The starting design was a 92-residue helical minibinder that laid its first helix across the strands and an adjoining loop of YbeY, an endoribonuclease from Gammaproteobacteria.

Target sequence: MTITIDLQIATDQSVPAAAQFQQWAEAALAELDEDAELTIRLVDTAESAELNEDYRGKSGPTNVLSFPFESPVPMTPVLLGDLVICSQVVLDEANTQGKAAEDHWAHMVVHGCLHLLGYDHLQDDEAEHMEALEISILQKLKINNPYIEQGPVK

Starting binder sequence: SKYNYKLLQMTKFLRKLKRALKEMPDDGDVDEERIEKIKEAAKEYREIIKKMDKDDELVQKIIEIMEEIDELFEELGENGGPGSSSSKRAHQ

The predicted pose of the binder on its target:
Amino acid sequence: MTITIDLQIATDQSVPAAAQFQQWAEAALAELDEDAELTIRLVDTAESAELNEDYRGKSGPTNVLSFPFESPVPMTPVLLGDLVICSQVVLDEANTQGKAAEDHWAHMVVHGCLHLLGYDHLQDDEAEHMEALEISILQKLKINNPYIEQGPVK
Amino acid sequence: SKYNYKLLQMTKFLRKLKRALKEMPDDGDVDEERIEKIKEAAKEYREIIKKMDKDDELVQKIIEIMEEIDELFEELGENGGPGSSSSKRAHQ
Repeated sequence: MTITIDLQIATDQSVPAAAQFQQWAEAALAELDEDAELTIRLVDTAESAELNEDYRGKSGPTNVLSFPFESPVPMTPVLLGDLVICSQVVLDEANTQGKAAEDHWAHMVVHGCLHLLGYDHLQDDEAEHMEALEISILQKLKINNPYIEQGPVK
Repeated sequence: SKYNYKLLQMTKFLRKLKRALKEMPDDGDVDEERIEKIKEAAKEYREIIKKMDKDDELVQKIIEIMEEIDELFEELGENGGPGSSSSKRAHQ
């Protein structure tokens, strides 16, 4: 199984290395039995806010938006969809929550990848199940459980 | 606009569809069921595009890709090998 990432850097801010995004996506997608690809687009607050309003009806930027793709024909590699991650929001949240920026980046990628896998389509949208998967994946990446009270929530 | 993610994803899918058609075996191992599914998907996307602004750059790009796919379908029809399961030829 090969995971191919189209990494699009649309921000001037410092972002993790491409190899880190590869590592995080591979960990989140480890259960796939087929080759897959996704786009990860890193953006500033203006683009994030526009997309958040256009697709979710909410004001302001957000940390990650997931755009799953539903293919009308089975194809390999599987086109999973797109993640749009706002670098400024990730940095702000990491600082507020007392987390290493790299750890929070990893969490956003893992979280987004699980959404691209379509867990809502499995009729299991319970927060506990998805959180358990995130915790398990992040622990394999040597990242602490992001749902433990280590810092205040904004 | 450049942030229309439905059109962006259609573009990516159609490019993969085109690649799949190019990589199909061109002799007696043609997967007819997969070809028919690809034709249905292309037909659905063609109907969606008819309702959109033809001056949109993403729409124009999609139209170009679909024209290339049509050309590949014609090439596959010309290279349909002996043993094609056309019922019209099976009853001579």

All structures and outcomes described here are model predictions, not experimental results.

At one end, binder Y3 and Y5 lay against target L51, with Y5 also reaching F67. In the middle, binder Q9 hydrogen-bonded to target D82 and the backbone of F67, while K12 engaged target T39 and D82. Further along, binder F13, K16 and L17, together with K37 and A41 from the second helix, met the largely hydrophobic target loop running from F69 to L79.

## Round 1: Q9->E + R34->W

Engineered into the starting design, Q9->E + R34->W loosened predicted binding. Binder Q9 had touched target F69 besides making its hydrogen bonds, whereas R34 only grazed target P74 and M75. The mutant could not be placed reliably on the target, so its contacts could not be read.

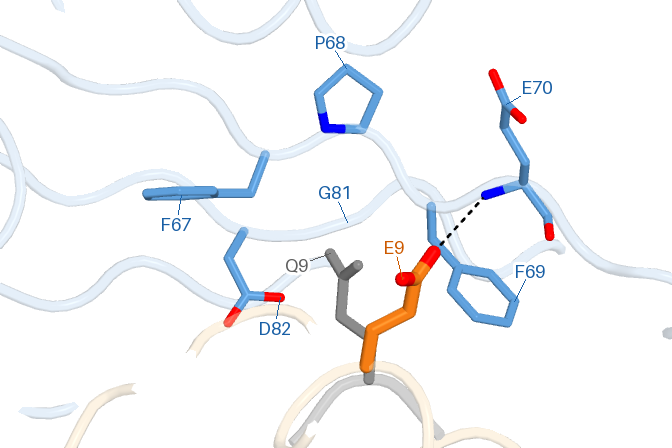
Q9->E near target F67, F69 and D82, with the old side chain gray, the new one orange and target residues blue. Here and below, any dashes link polar atoms that lie close in one sampled model; a bond that most other predictions lack is treated as absent in the text.

## Round 2: Q9->E

For this binder, Q9->E alone was predicted to hinder binding severely, again leaving no trustworthy pose. Glutamate keeps glutamine's shape but loses its hydrogen-bond donor, and would probably put negative charge beside target D82. Why the pair with R34->W suffered less was unclear.

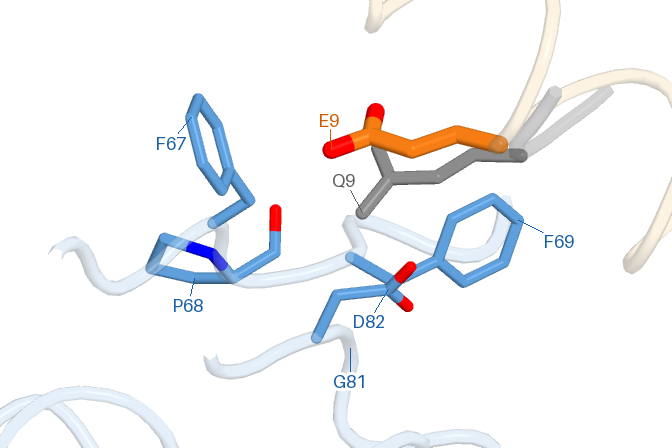
Q9->E beside target F67, F69, G81 and D82.

## Round 3: Q9->M

Once Q9->M was in the sequence, computed affinity was far lower, and the binder's placement was uncertain. Methionine is uncharged but cannot replace the amide's bonds to target F67 and D82. This suggested that the position needed glutamine's hydrogen bonding, and that avoiding negative charge was not enough.

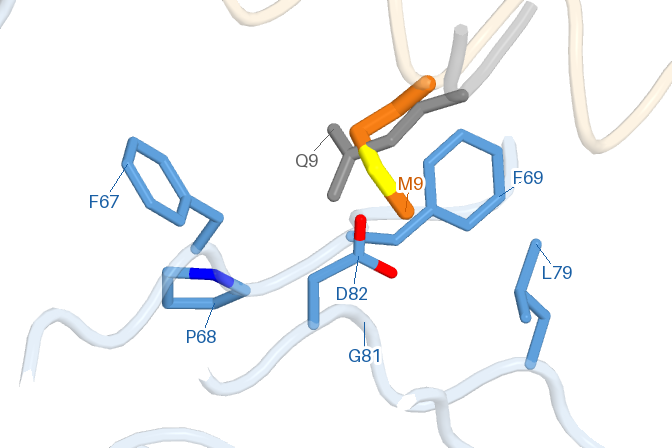
Q9->M beside target F67, F69, L79 and D82.

## Round 4: E64->A

With E64->A introduced, predicted affinity held roughly steady. The position lay in the binder's third helix, and neither side chain made lasting contact with the target. The starting design remained the best design so far.

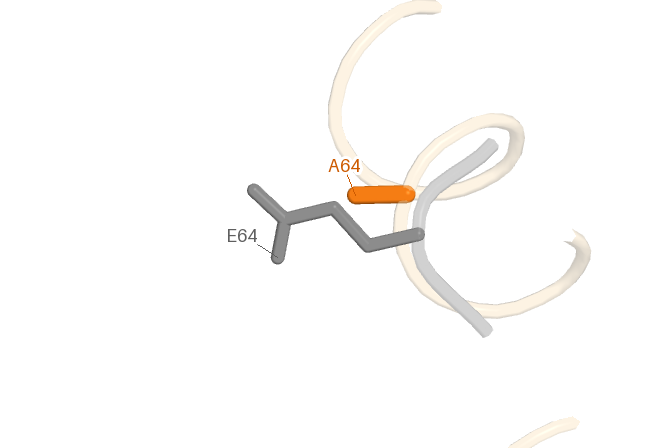
E64->A, with no target residue near enough to be drawn.

## Round 5: L8->N

The L8->N mutation greatly tightened modelled binding. Leucine had found no stable partner, but asparagine hydrogen-bonded to target T39 and D82, so a small amide appeared to suit this polar strand surface. Binder Y3 also traded target E47 and E50 for R41 and a hydrogen bond to D82, while binder K12 reached target D6 and Y5 left target L51. The mutation was carried forward.

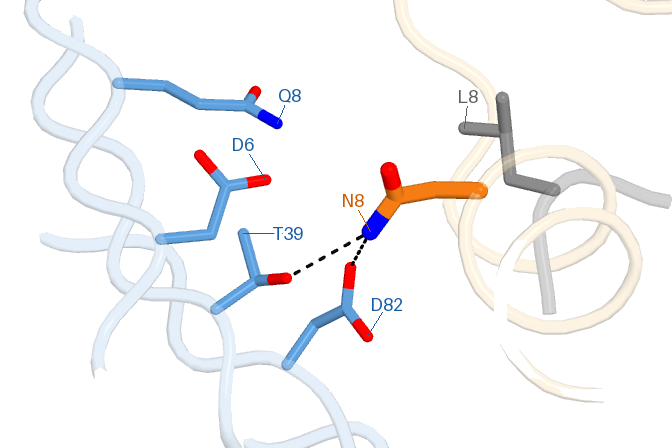
L8->N among target D6, Q8, T39 and D82.

## Round 6: K16->Q + K37->A

Together, K16->Q + K37->A were predicted to help binding. Binder Q16 gave up lysine's salt bridge to target E37 but stayed against M75, and recovered the L79 contact and P77 backbone hydrogen bond seen in the starting design. Binder A37 settled against target V73, which lysine had by then only brushed. Either change could have improved the fit to the loop, and both joined the best design so far.

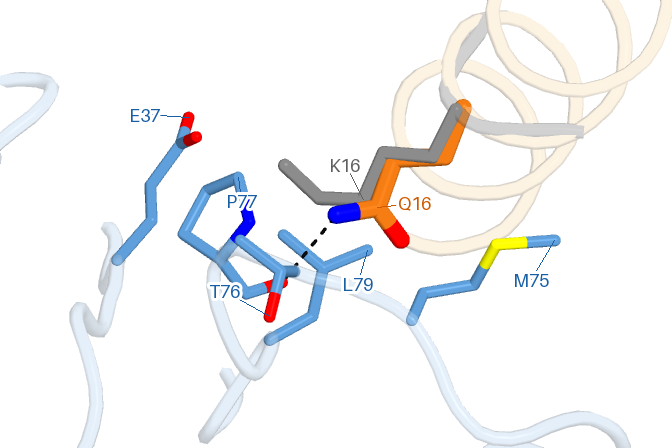
K16->Q near target E37, M75, P77 and L79.

## Round 7: F13->L

With F13->L in place, expected affinity was lower than for the best design so far. Binder F13 had spanned target F69, P72 and V73, but leucine no longer reached V73. The broad aromatic ring probably filled this hydrophobic bend better, and phenylalanine was retained.

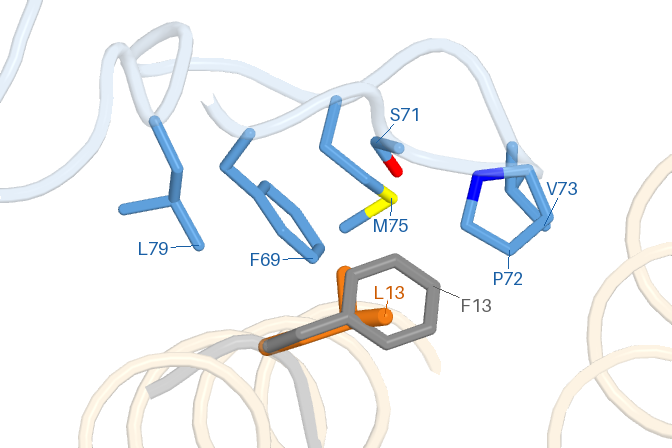
F13->L against target F69, P72, V73 and M75.

## Round 8: Q9->N + A41->V

Predicted affinity fell when Q9->N + A41->V were introduced. Binder N9 kept target F69 and the bond to D82 but lost the F67 backbone, plausibly because it is a methylene shorter than glutamine. Binder V41 rested on target P72 as alanine had. The missing bond was the more visible cost, though valine's share was not isolated.

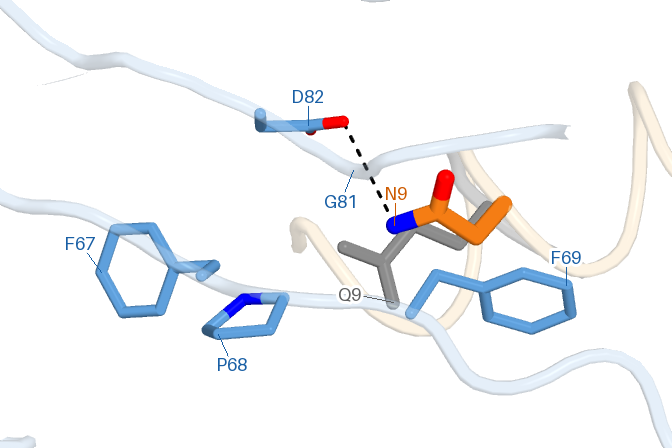
Q9->N beside target F67, F69 and D82.

## Round 9: Q9->R + F13->L

Engineered into the best design so far, Q9->R + F13->L sharply loosened predicted binding and left no dependable pose. The leucine alone had cost less, which pointed to additional harm from arginine. Although its charge complements target D82, it may have been too long for the space binder Q9 occupied beside target F67 and F69.

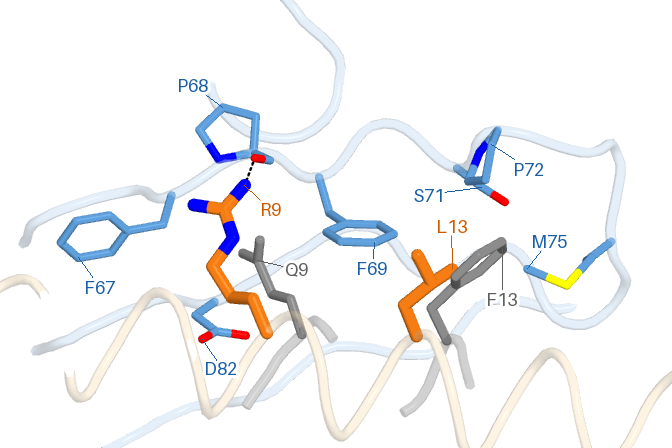
Q9->R + F13->L near target F67, F69, P72 and D82.

## Round 10: F13->V + A20->S

For this binder, F13->V + A20->S hindered modelled binding. Binder V13 held only target F69, losing P72 and V73, although binder L17 now reached V73. The more polar S20 barely met target M75, where alanine had nestled, and binder Q16 lost target L79. Both mutations thinned the hydrophobic contact with the loop, and either could have contributed.

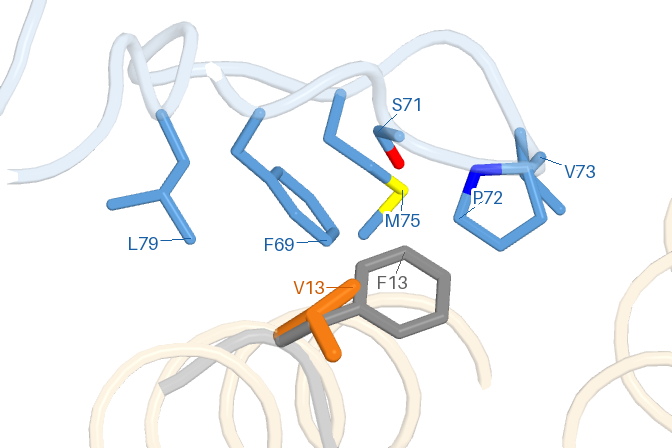
F13->V facing target F69, P72, V73 and M75.

## Round 11: Y5->L + Q16->V

Once Y5->L + Q16->V were in the sequence, computed affinity was lower. Binder L5 kept tyrosine's contacts with target F67 and D82 and added Y55. Binder V16 lay against target M75, P77 and L79 but could not hydrogen-bond to the P77 backbone. That loss was a plausible cause, though binder K2 also lost its salt bridge to target E50.

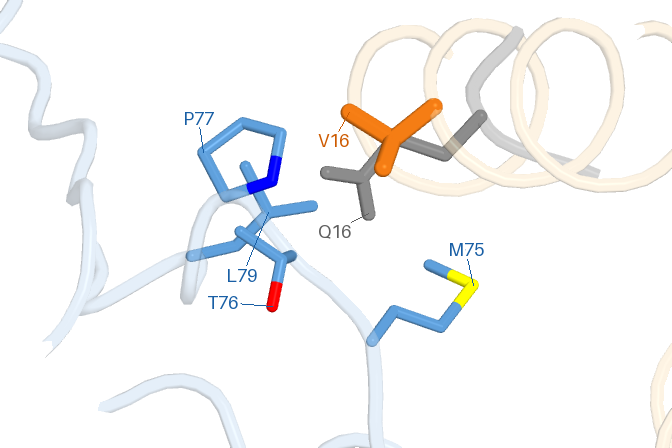
Q16->V beside target M75, P77 and L79.

## Round 12: Y3->A + Q9->H

With Y3->A + Q9->H introduced, predicted affinity fell steeply. Binder Y3 had covered target R41, L51 and V84 and bonded to D82, whereas alanine merely skimmed target Y55. Binder H9 still bonded to target D82 but not to the F67 backbone. Binder N8 also lost its hydrogen bonds, suggesting that the residues gathered around target D82 depended on one another.

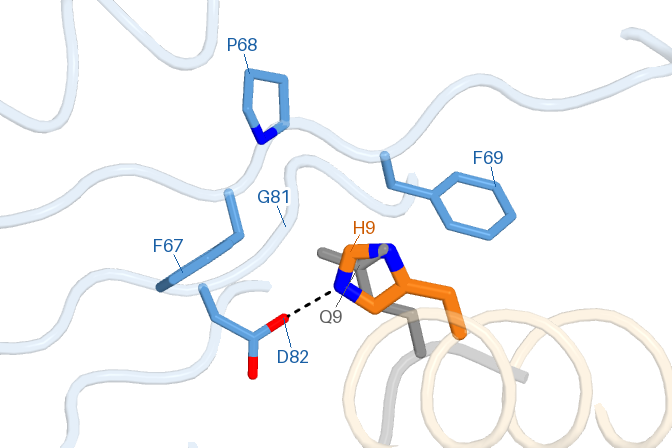
Q9->H beside target F67, F69 and D82.

## Round 13: Y3->D + Q16->M

The Y3->D + Q16->M mutations greatly loosened modelled binding. Binder D3 kept none of tyrosine's contacts, and an acid was probably ill suited to a site near target L51 and D82. Binder M16 touched target P77 and L79 but lost M75 and the backbone bond. Binder N8 again came unfastened, and new salt bridges from binder K12 and R19 did not compensate.

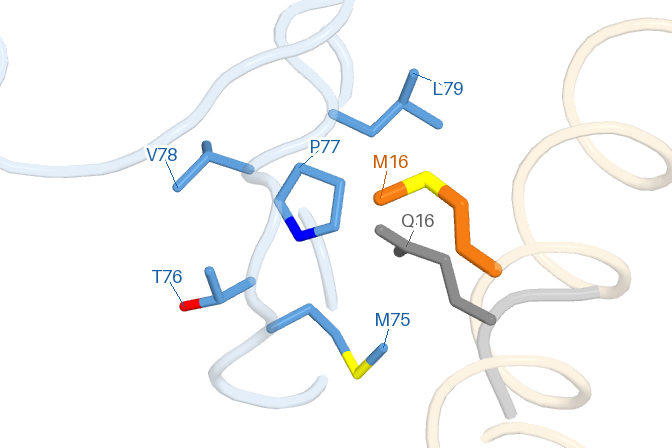
Q16->M near target M75, P77 and L79.

## Round 14: Y5->P + I38->M

For this binder, Y5->P + I38->M were predicted to help binding. Binder P5 kept target F67 and exchanged D82 for Y55; proline sits well against aromatic rings and is readily accommodated in a helix's first turn. Binder M38 lay firmly against target V73, which isoleucine had scarcely reached. Binder K12 traded its bond to target T39 for a salt bridge with E37. Neither mutation was tested alone, and both were carried forward.

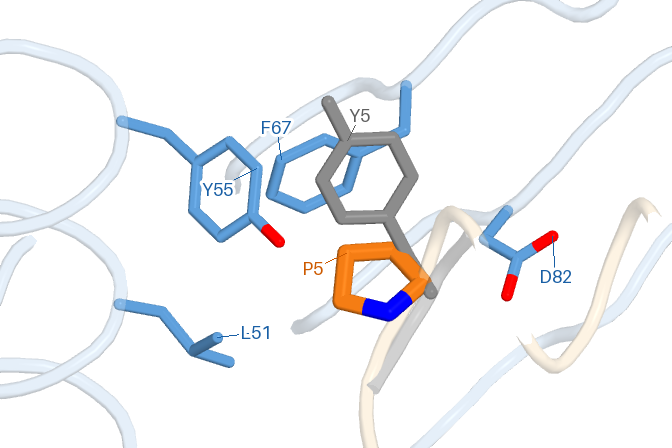
Y5->P among target L51, Y55, F67 and D82.

## Round 15: K6->H + Q16->N

Once K6->H + Q16->N were in the sequence, expected affinity was far below that of the best design so far. Binder H6 kept lysine's contact with target Y55 and added a hydrogen bond to it. The shorter N16 retained target M75 and L79 but missed the P77 backbone. Binder Y3 also lost target R41, L51 and D82, so the damage probably extended beyond the mutated positions.

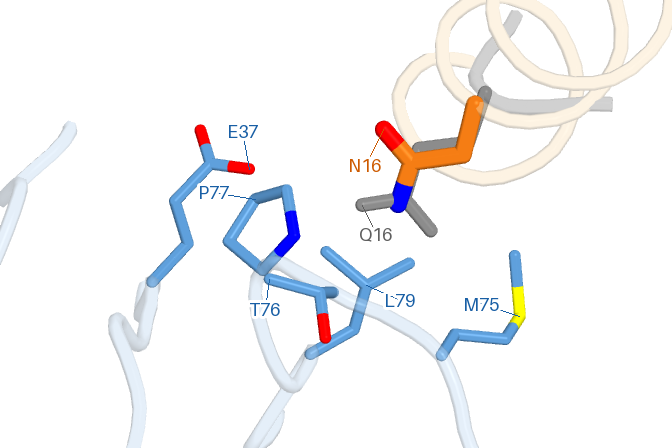
Q16->N near target E37, M75, P77 and L79.

## Round 16: K6->M + A37->L

With K6->M + A37->L introduced, predicted affinity fell sharply. Binder M6 barely reached target Y55, while L37 pressed against target V73, which alanine by then only grazed. The pose shifted, and binder Y3 again lost target R41, L51 and D82. Leucine's bulk may have displaced the binder, but Y3 came loose in both rounds that replaced K6, hinting that lysine helped position that end.

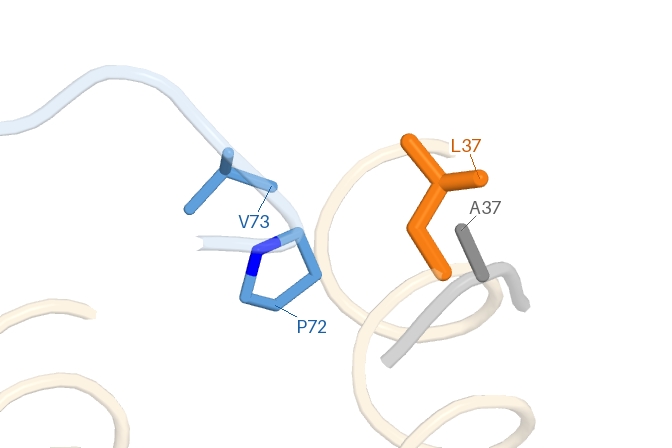
A37->L near target P72 and V73, with the old binder laid onto the new pose.

## The final design

The best design overall came from round 14 and carried Y5->P + L8->N + K16->Q + K37->A + I38->M. Its interface was confidently modelled, and its predicted binding was far better than that of the starting design.

Final binder sequence: SKYNPKLNQMTKFLRQLKRALKEMPDDGDVDEERIEAMKEAAKEYREIIKKMDKDDELVQKIIEIMEEIDELFEELGENGGPGSSSSKRAHQ

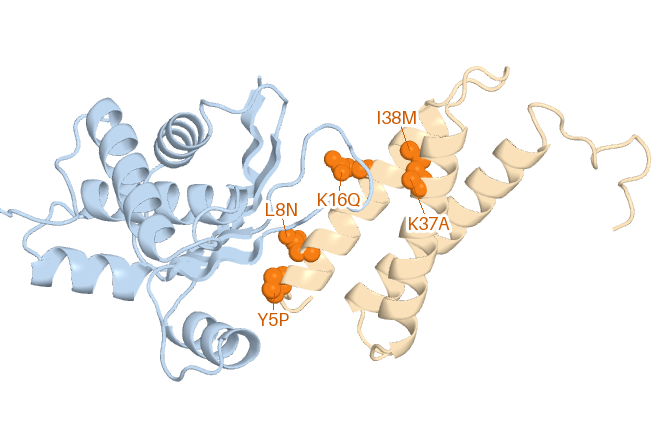
The final complex, with the target pale blue, the binder pale orange and side chains that differ from the start as orange spheres.

## What the target wants

The predictions favored a polar core around target D82, flanked by hydrophobic contacts. That core comprised binder N8, bonding to target T39 and D82; Q9, bridging D82 and the F67 backbone; and Y3, bonding to D82 while covering target R41, L51 and V84. Nearby, binder K12 paired with target D6 and E37.

On the loop side, they favored a large aromatic at binder position 13, and glutamine at 16 to reach the target P77 backbone. Binder L17, A20, M38 and A41 supplied nonpolar cover for target M75, V73 and P72. At the other end, binder P5 and K6 lay against target Y55.

The predictions argued against replacing binder Q9, shrinking F13, or giving up the backbone bond from Q16. Small or acidic residues at position 3 and replacements for K6 also fared badly. Much of this evidence came from paired mutations, so the firmest preferences were those tested singly: asparagine at 8, glutamine at 9 and phenylalanine at 13.